Substitutions in a minibinder against a Hymenobacter endonuclease domain-containing protein

The target was an endonuclease domain-containing protein from Hymenobacter.

Target sequence: MYTTDAKQWAKSSKEYARANRKDPTPAEKHLWQELRAHKLGVQFRRQHAIQQFIVDFVCLQAWLIIEVDGSIHDDVSQAEYDGGRTHDLQEAGFLVLRFTNEDVLHNTPQVLHTIIEHLKMLLPTY

Starting binder: SEEEAELQLRKKIFAAARESAMEVGLAPYLQNFHMSLKKMNMDQLKELNALMEKVSATEGYDEKRRRLKDVFDMVQ

Backbone model:
Amino acid sequence: MYTTDAKQWAKSSKEYARANRKDPTPAEKHLWQELRAHKLGVQFRRQHAIQQFIVDFVCLQAWLIIEVDGSIHDDVSQAEYDGGRTHDLQEAGFLVLRFTNEDVLHNTPQVLHTIIEHLKMLLPTY
Amino acid sequence: SEEEAELQLRKKIFAAARESAMEVGLAPYLQNFHMSLKKMNMDQLKELNALMEKVSATEGYDEKRRRLKDVFDMVQ
């Protein structure tokens, strides 16, 4: 299927910017240290492509996406894009957990607890 | 233990709900459904499991979708 509508174009442009970030944010680095190397008992991938989107982290086995958002959006266009992106990922079957940078950096134990509780329900043998 | 039995039943219910929701285009409802399951006691889980078994056994896209939507709306 070919698409050229302006909304799809905008989605591609914002995902392109995500893919071209040179460095992960401090919060992304911090959380990755806790997710990498099967530390929670399952594999997470970072900066992984799902459909036309690049997600921060995903556990494919659980169909679980984790996103670390830097701040509350201050423009309507960005908020609408992120809402549509989340809906599309959910339609594909993924659960989407979102954490703020603040929570990841300064409330790490609660972030990890939330992730583990999701994994417990999502995976038969976890 | 009772806690382990509840967890196993939640896992069973969610797996059935995810399978059915993917079949009938209701996957976005799964996130709230997941949160609702976490709050249920064993009696509620047993009742919901019986409903989900009926949804899973339902043939036909429209009827399965209608029944599943009713379940999702009920647990909100």
């Amino acid at each position: 299927m070919y698409t050229t509508d302006a909304k799809q174009w905008a989605k591609s442009s914002k995902e392109y910017a995500r893919a071209n970030r040179k460095d992960p944010t401090p919060a992304e680095k911090h959380l990755w240290q806790e997710l990498r190397a099967h530390k929670l008992g399952v594999q997470f991938r970072r900066q992984h492509a799902i459909q036309q989107f690049i997600v921060d982290f995903v556990c494919l086995q659980a169909w679980l996406i984790i996103e670390v958002d830097g701040s509350i959006h201050d423009d309507v266009s960005q908020a609408e894009y992120d809402g549509g992106r989340t809906h599309d990922l959910q339609e594909a079957g993924f659960l989407v957990l979102r954490f703020t940078n603040e929570d990841v950096l300064h409330n790490t134990p609660q972030v990890l607890h939330t992730i583990i509780e999701h994994l417990k329900m999502l995976l038969p043998t976890y | 233990s009772e806690e382990e039995a509840e967890l196993q039943l939640r896992k069973k219910i969610f797996a059935a709900a995810r399978e059915s929701a993917m079949e009938v285009g209701l996957a976005p409802y799964l996130q709230n459904f997941h949160m609702s399951l976490k709050k249920m006691n064993m009696d509620q889980l047993k009742e919901l499991n019986a409903l989900m078994e009926k949804v899973s056994a339902t043939e036909g896209y429209d009827e399965k979708r209608r029944r599943l939507k009713d379940v999702f709306d009920m647990v909100q």

All structures here were computer models, and the effects on binding were predicted from them rather than measured.

The first step changed the binder's Lys11 to Arg, Phe14 to Lys and Arg18 to Ser, all in helix 1. Lys11 had hydrogen-bonded to the backbone of target Leu123 and Pro124, Phe14 had rested on target Leu95, Met121 and Leu122, and Arg18 had bonded to the backbone of target Ala62 and Gly93. The modelled interface deteriorated sharply, leaving no reliable pose. A charge on that hydrophobic patch and the short reach of serine were both plausible causes.

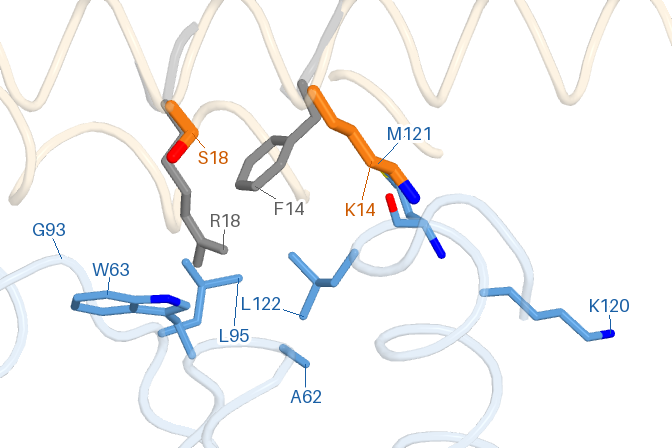
Arg18 to Ser and Phe14 to Lys, overlaid on the earlier pose near target Ala62, Gly93, Leu95 and Leu122, with old side chains gray, new ones orange and target residues blue. The close-ups each come from a single predicted structure, whose polar contacts are dashed; a bond that most other predictions lack is treated as absent in the text.

Step two combined Lys11 to Val, Arg18 to Val and Met22 to Gln. Besides the backbone bonds of the two basic residues, this involved Met22's packing against target Ala92 and Gly93. The variant was a far poorer predicted binder and could not be placed with confidence. Valine has no side-chain hydrogen-bond donor, which may have mattered at either position.

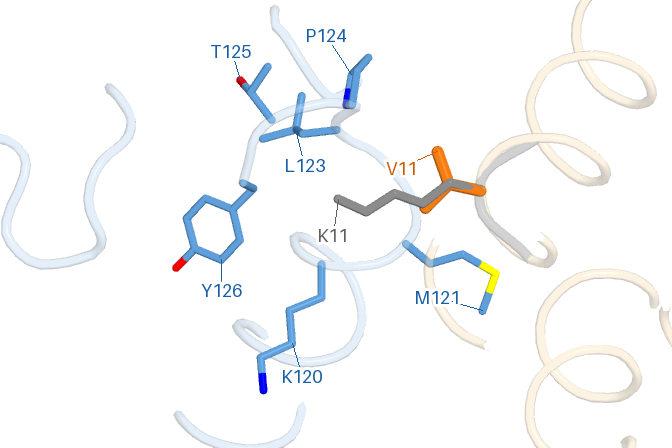
Lys11 to Val, overlaid on the earlier pose beside target Met121, Leu123 and Pro124.

Next came Arg18 to His, Met22 to Gly and Pro28 to Gly. The first two lay on either side of target Gly93 in the contacts they made, while Pro28, in helix 2, sat against target His87, Gln90 and Glu91. The set was predicted to be very damaging, and no dependable complex emerged. Glycine offers little packing surface and loosens helices, so it may have compounded any loss of Arg18's bonds.

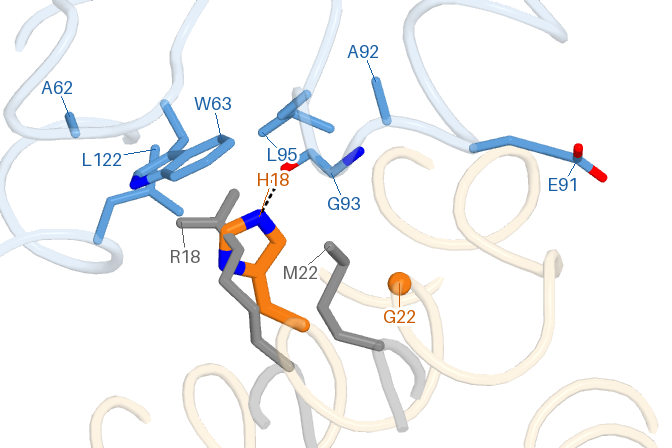
Arg18 to His and Met22 to Gly near target Ala62, Ala92 and Gly93.

The fourth step made Leu7 to His, Arg18 to Lys and Gln31 to Arg. Leu7 had leaned on target Lys120, Arg18 had held its backbone partners, and Gln31 had hydrogen-bonded to target Gln90 and the backbone of Val96. The modelled interaction became much weaker, with no settled binding mode. Keeping a positive charge at 18 did not save this combination, though the fault could have lain at any of the three sites.

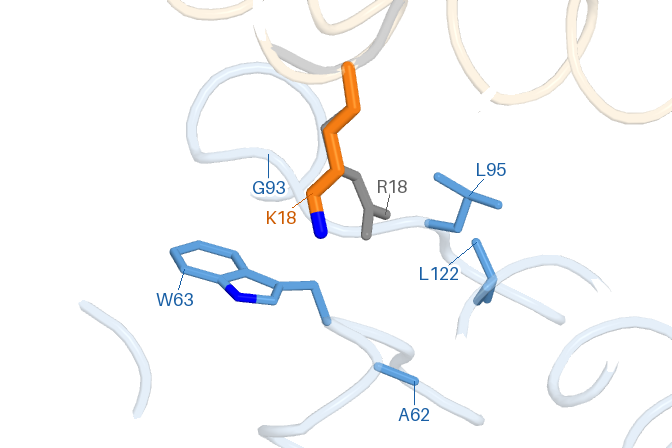
Arg18 to Lys, overlaid on the earlier pose near target Ala62, Trp63 and Gly93.

Step five took Arg18 to Met, Ala27 to Arg and Gln31 to Ile. Ala27 had packed against target Glu91, and the other two had supplied hydrogen bonds. These substitutions were expected to hurt badly, and the binder's placement was uncertain. Methionine and isoleucine could not reproduce those bonds, and arginine may have been too bulky for position 27.

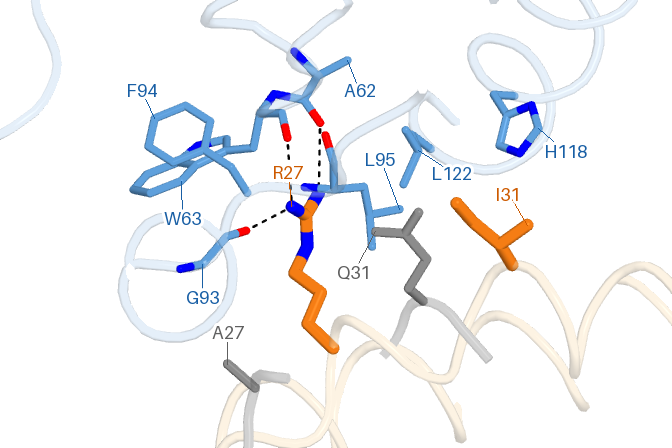
Ala27 to Arg and Gln31 to Ile, shown with target Gly93, Phe94 and Leu95.

Leu7 to Val then shortened the side chain lying against target Lys120. This gave a poorer predicted binder. Val7 kept no consistent contact with the target, presumably because it was too short, and it was also less suited to a helix. The starting design remained the baseline.

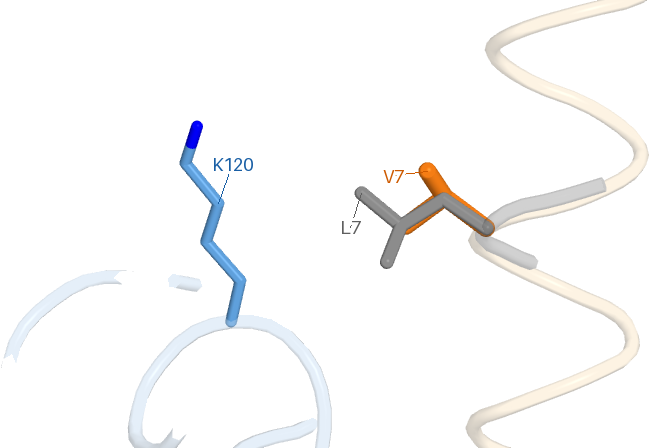
Leu7 to Val beside target Lys120.

In step seven, Phe14 to Met replaced the ring that covered target Leu95, Met121 and Leu122. The modelled interface deteriorated. Met14 reached only Leu122, suggesting that a slender chain, although hydrophobic, could not span the patch as a broad ring did.

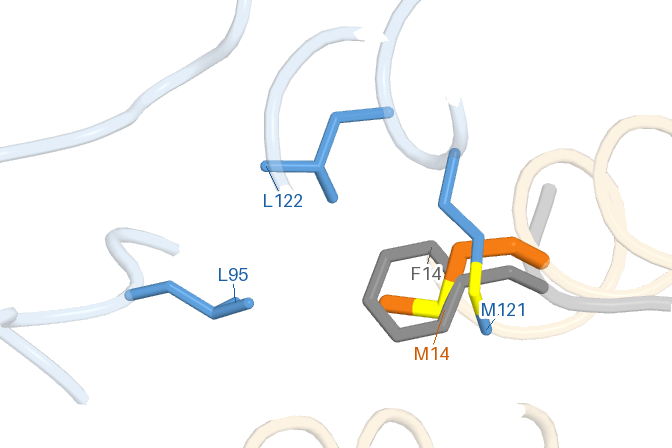
Phe14 to Met with target Leu95, Met121 and Leu122.

Met35 to Gln altered a helix 2 residue that had no regular partner on the target. The substitution was predicted to be advantageous, and this design became the baseline. Gln35 only grazed target His118, too little to explain the gain, though a polar group may have suited this peripheral site.

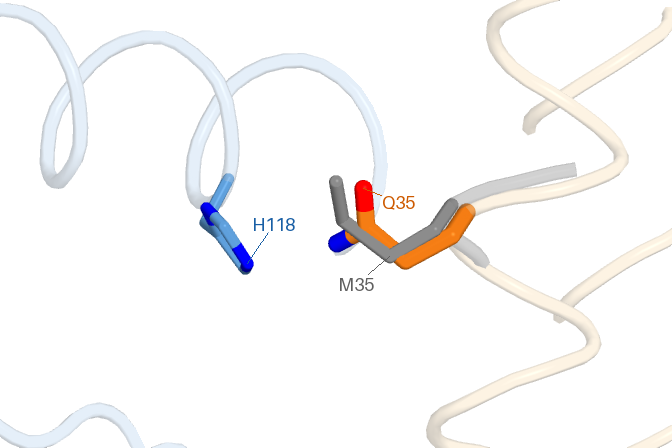
Met35 to Gln near target His118.

Step nine tried Lys11 to Val alone. In the new baseline, Lys11 packed against target Met121, Leu123 and Pro124 and bonded to the backbone of Leu123, Pro124 and Tyr126. The modelled interaction got far weaker, and no convincing pose survived. The lysine's long chain and amino group probably anchored the target's C-terminal tail, which valine could not do. This substitution could by itself have accounted for step two.

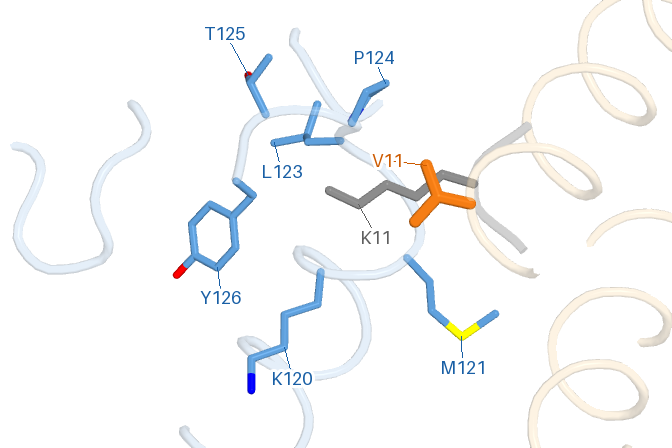
Lys11 to Val with target Met121, Leu123, Pro124 and Tyr126.

Lys38 to Ile changed a helix 2 residue resting on target Met121. It was predicted to be tolerated, with no clear gain, and was not retained. Ile38 touched the same methionine, so the contact seemed to need a stretch of hydrocarbon more than a charge.

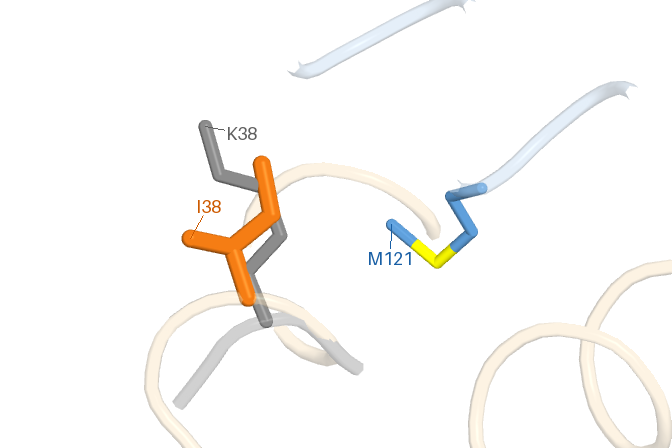
Lys38 to Ile against target Met121.

Step eleven was Leu7 to Gln, where the leucine now just brushed target Lys120 and Met121. The result was a much poorer predicted binder. Gln7 brushed the same residues, so the contacts did not explain the drop. Taken with valine, it suggested that both leucine's length and its nonpolar character mattered.

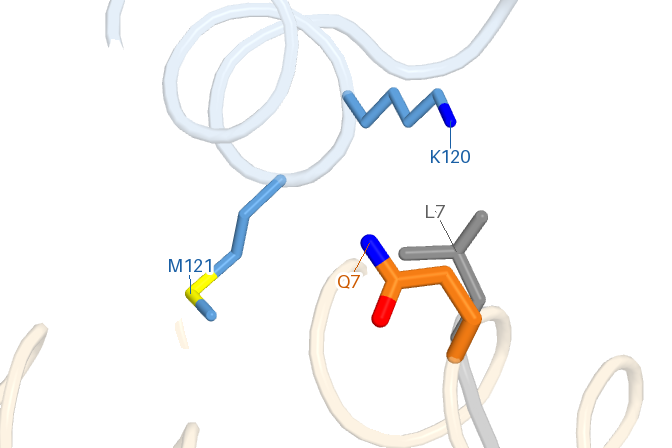
Leu7 to Gln near target Lys120 and Met121.

Leu30 to Trp enlarged a binder residue in faint contact with target Leu95. The modelled interface deteriorated severely, and the complex had no trustworthy arrangement. There may have been no room for an indole, either at the interface or between the binder's helices.

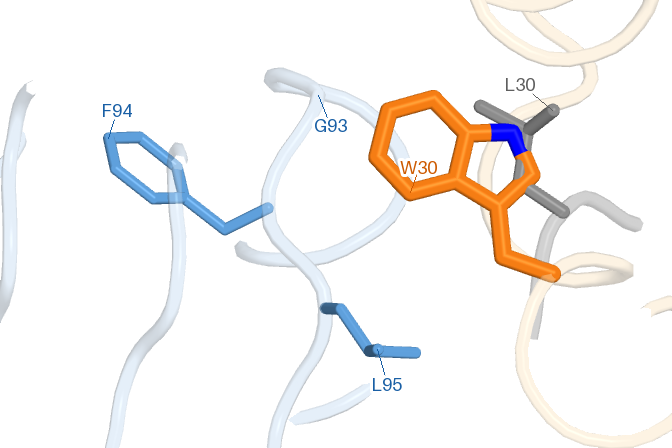
Leu30 to Trp near target Gly93, Phe94 and Leu95.

Step thirteen joined Lys11 to Pro, Arg18 to Lys and Leu30 to Ile. Lys11 had held the target's tail, Arg18 had packed on target Trp63 and bonded to the backbone of Ala62, Trp63 and Gly93, and Leu30 had skimmed target Leu95. Together they were predicted to be highly damaging, with the pose unresolved. Proline would remove the lysine's bonds and could distort helix 1, so little could be concluded about the milder substitutions.

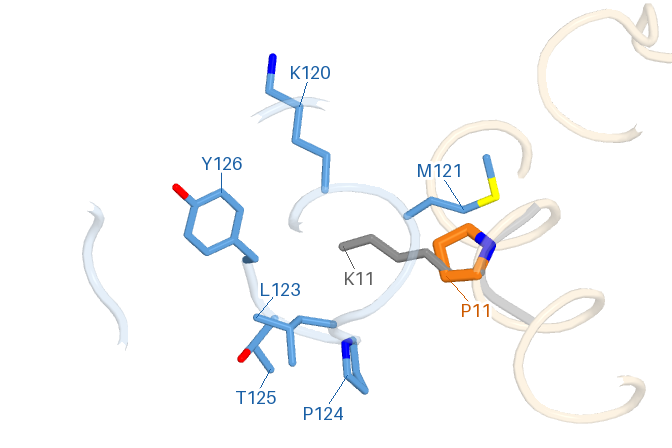
Lys11 to Pro, overlaid on the earlier pose beside target Leu123, Pro124 and Tyr126.

Ala27 to Glu followed, at the position packed against target Glu91. The modelled interaction weakened greatly, and the binder found no well-defined position. Repulsion between the glutamates was a likely reason. Crowding was another, and would also fit the arginine in step five, although that had come with other substitutions.

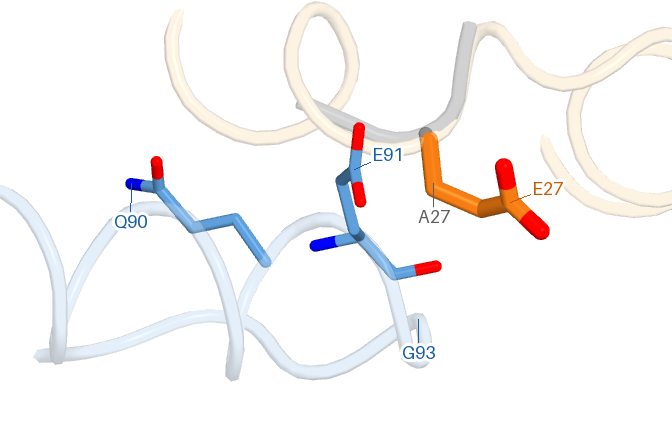
Ala27 to Glu beside target Gln90, Glu91 and Gly93.

Step fifteen made Pro28 to Ala, His34 to Phe and Lys38 to Ile, all in helix 2. Pro28 had touched target His87, Gln90 and Glu91, His34 had lain on target Leu95, His118 and Met121, and Lys38 had met Met121. The modelled interface improved, and all three entered the baseline. Phe34 kept histidine's partners and added target Leu122, Ile38 stayed on Met121, and Ala28 retained only Glu91, while Lys11 lost its bond to target Tyr126. A less polar ring plausibly suited the hydrophobic patch, and alanine may have steadied the helix. Ile38 had been neutral alone, but the credit could not be assigned to any one substitution.

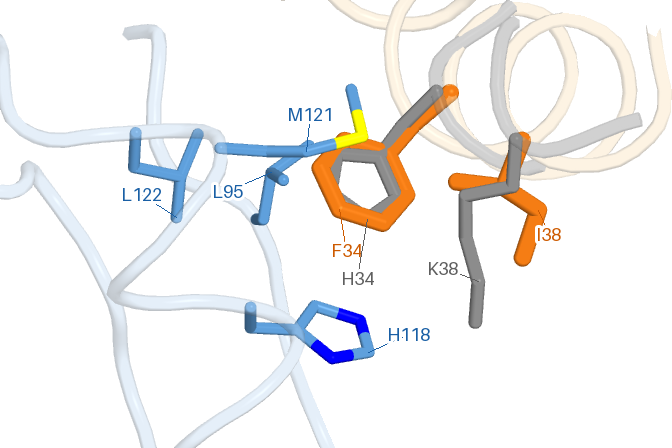
His34 to Phe and Lys38 to Ile with target Leu95, His118, Met121 and Leu122.

Phe34 to Tyr added a hydroxyl to the ring lying on target Leu95, His118, Met121 and Leu122. Predicted binding was essentially unchanged, and phenylalanine stayed. Tyr34 kept those partners except Leu122, and the binder's Ile38 came away from Met121. Apparently neither contact was essential while a large ring covered the patch.

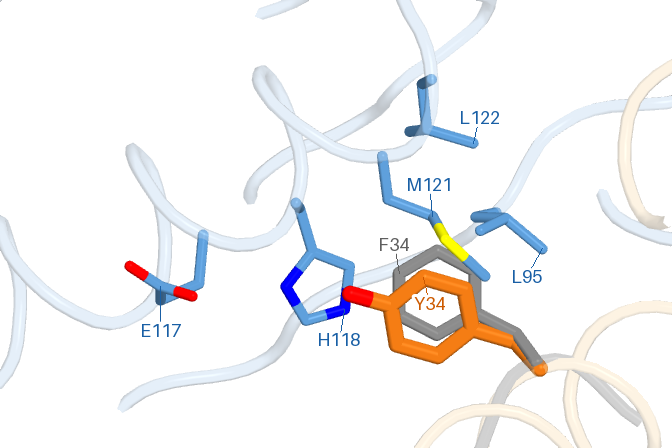
Phe34 to Tyr with target Leu95, Glu117, His118, Met121 and Leu122.

Phe34 to Leu put an aliphatic side chain on that same patch. This was expected to hurt. Leu34 touched target Leu95, His118 and Met121 but not Leu122, and the binder's Arg18 lost its bond to target Gly93. Because tyrosine had given up Leu122 without penalty, the likelier cause was the missing flat ring, perhaps with a shift in how the binder sat.

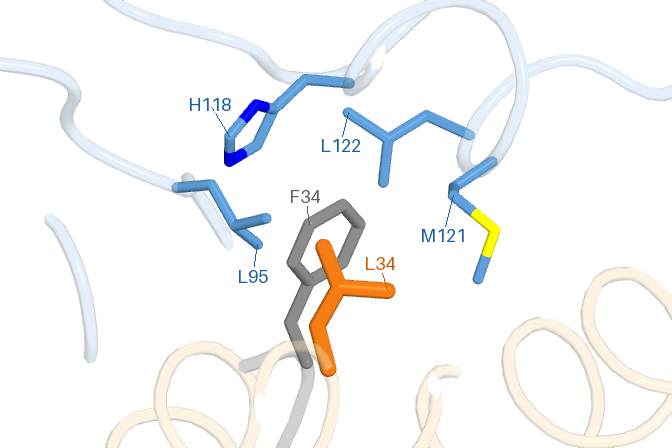
Phe34 to Leu with target Leu95, His118, Met121 and Leu122.

Step eighteen combined Leu30 to Val, Gln31 to Leu and Ile38 to Thr. Leu30 had lightly touched target Leu95, Gln31 had bonded to target Gln90 and the Val96 backbone, and Ile38 had packed on target Met121. The variant was a far poorer predicted binder, with no credible pose. Losing the glutamine's hydrogen bonds was a reasonable suspect, but it was not tested separately.

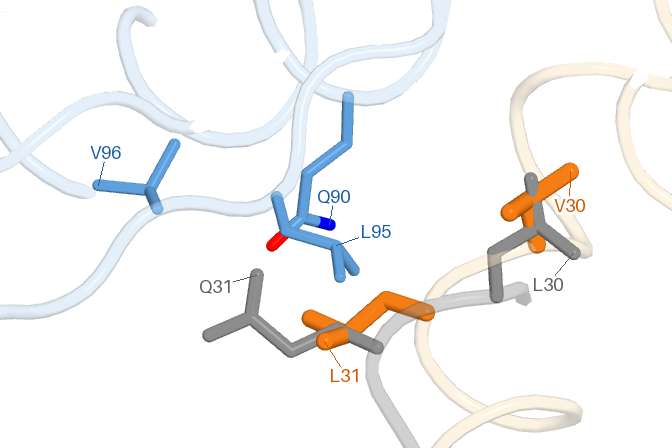
Gln31 to Leu and Leu30 to Val near target Gln90, Leu95 and Val96.

The best design was the one from step fifteen, carrying Pro28 to Ala, His34 to Phe, Met35 to Gln and Lys38 to Ile. It was a far better predicted binder than the start, and its interface was modelled with confidence.

Final binder: SEEEAELQLRKKIFAAARESAMEVGLAAYLQNFFQSLIKMNMDQLKELNALMEKVSATEGYDEKRRRLKDVFDMVQ

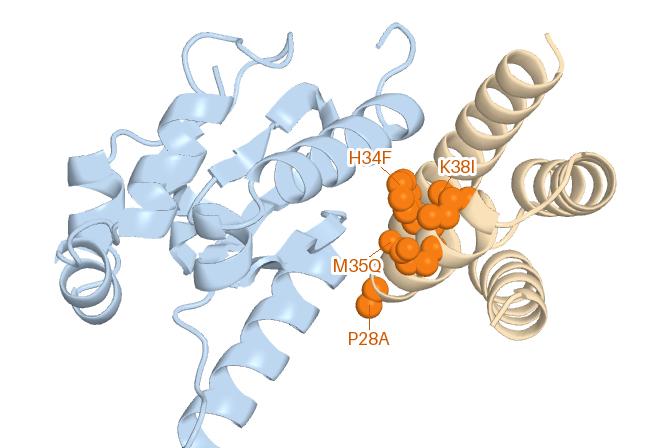
The whole final complex, with the target pale blue, the binder pale orange and side chains that differ from the start as orange spheres.

For this target, the predictions favored covering the patch at Leu95, His118, Met121 and Leu122 with large rings: Phe at binder position 14 and Phe or Tyr at 34. Binder Arg10, Leu37 and Ile38 packed around target Met121, and lysine served about as well at 38. They also favored hydrogen bonds to the target's backbone, from Lys11 to Leu123 and Pro124, from Arg18 to Ala62 and Gly93, and from Gln31 to Val96, with Gln31 also engaging the target's Gln90. The case for Lys11 was direct, whereas Arg18, Gln31 and the neighboring Met22 were only ever replaced in groups.

At the binder's margins, the models preferred Leu7, Gln35 and a small, uncharged residue at 27, and they accepted Ala28. They disfavored valine at 11, aliphatic replacements for either ring, a shorter or polar residue at 7, glutamate facing target Glu91, and tryptophan at 30.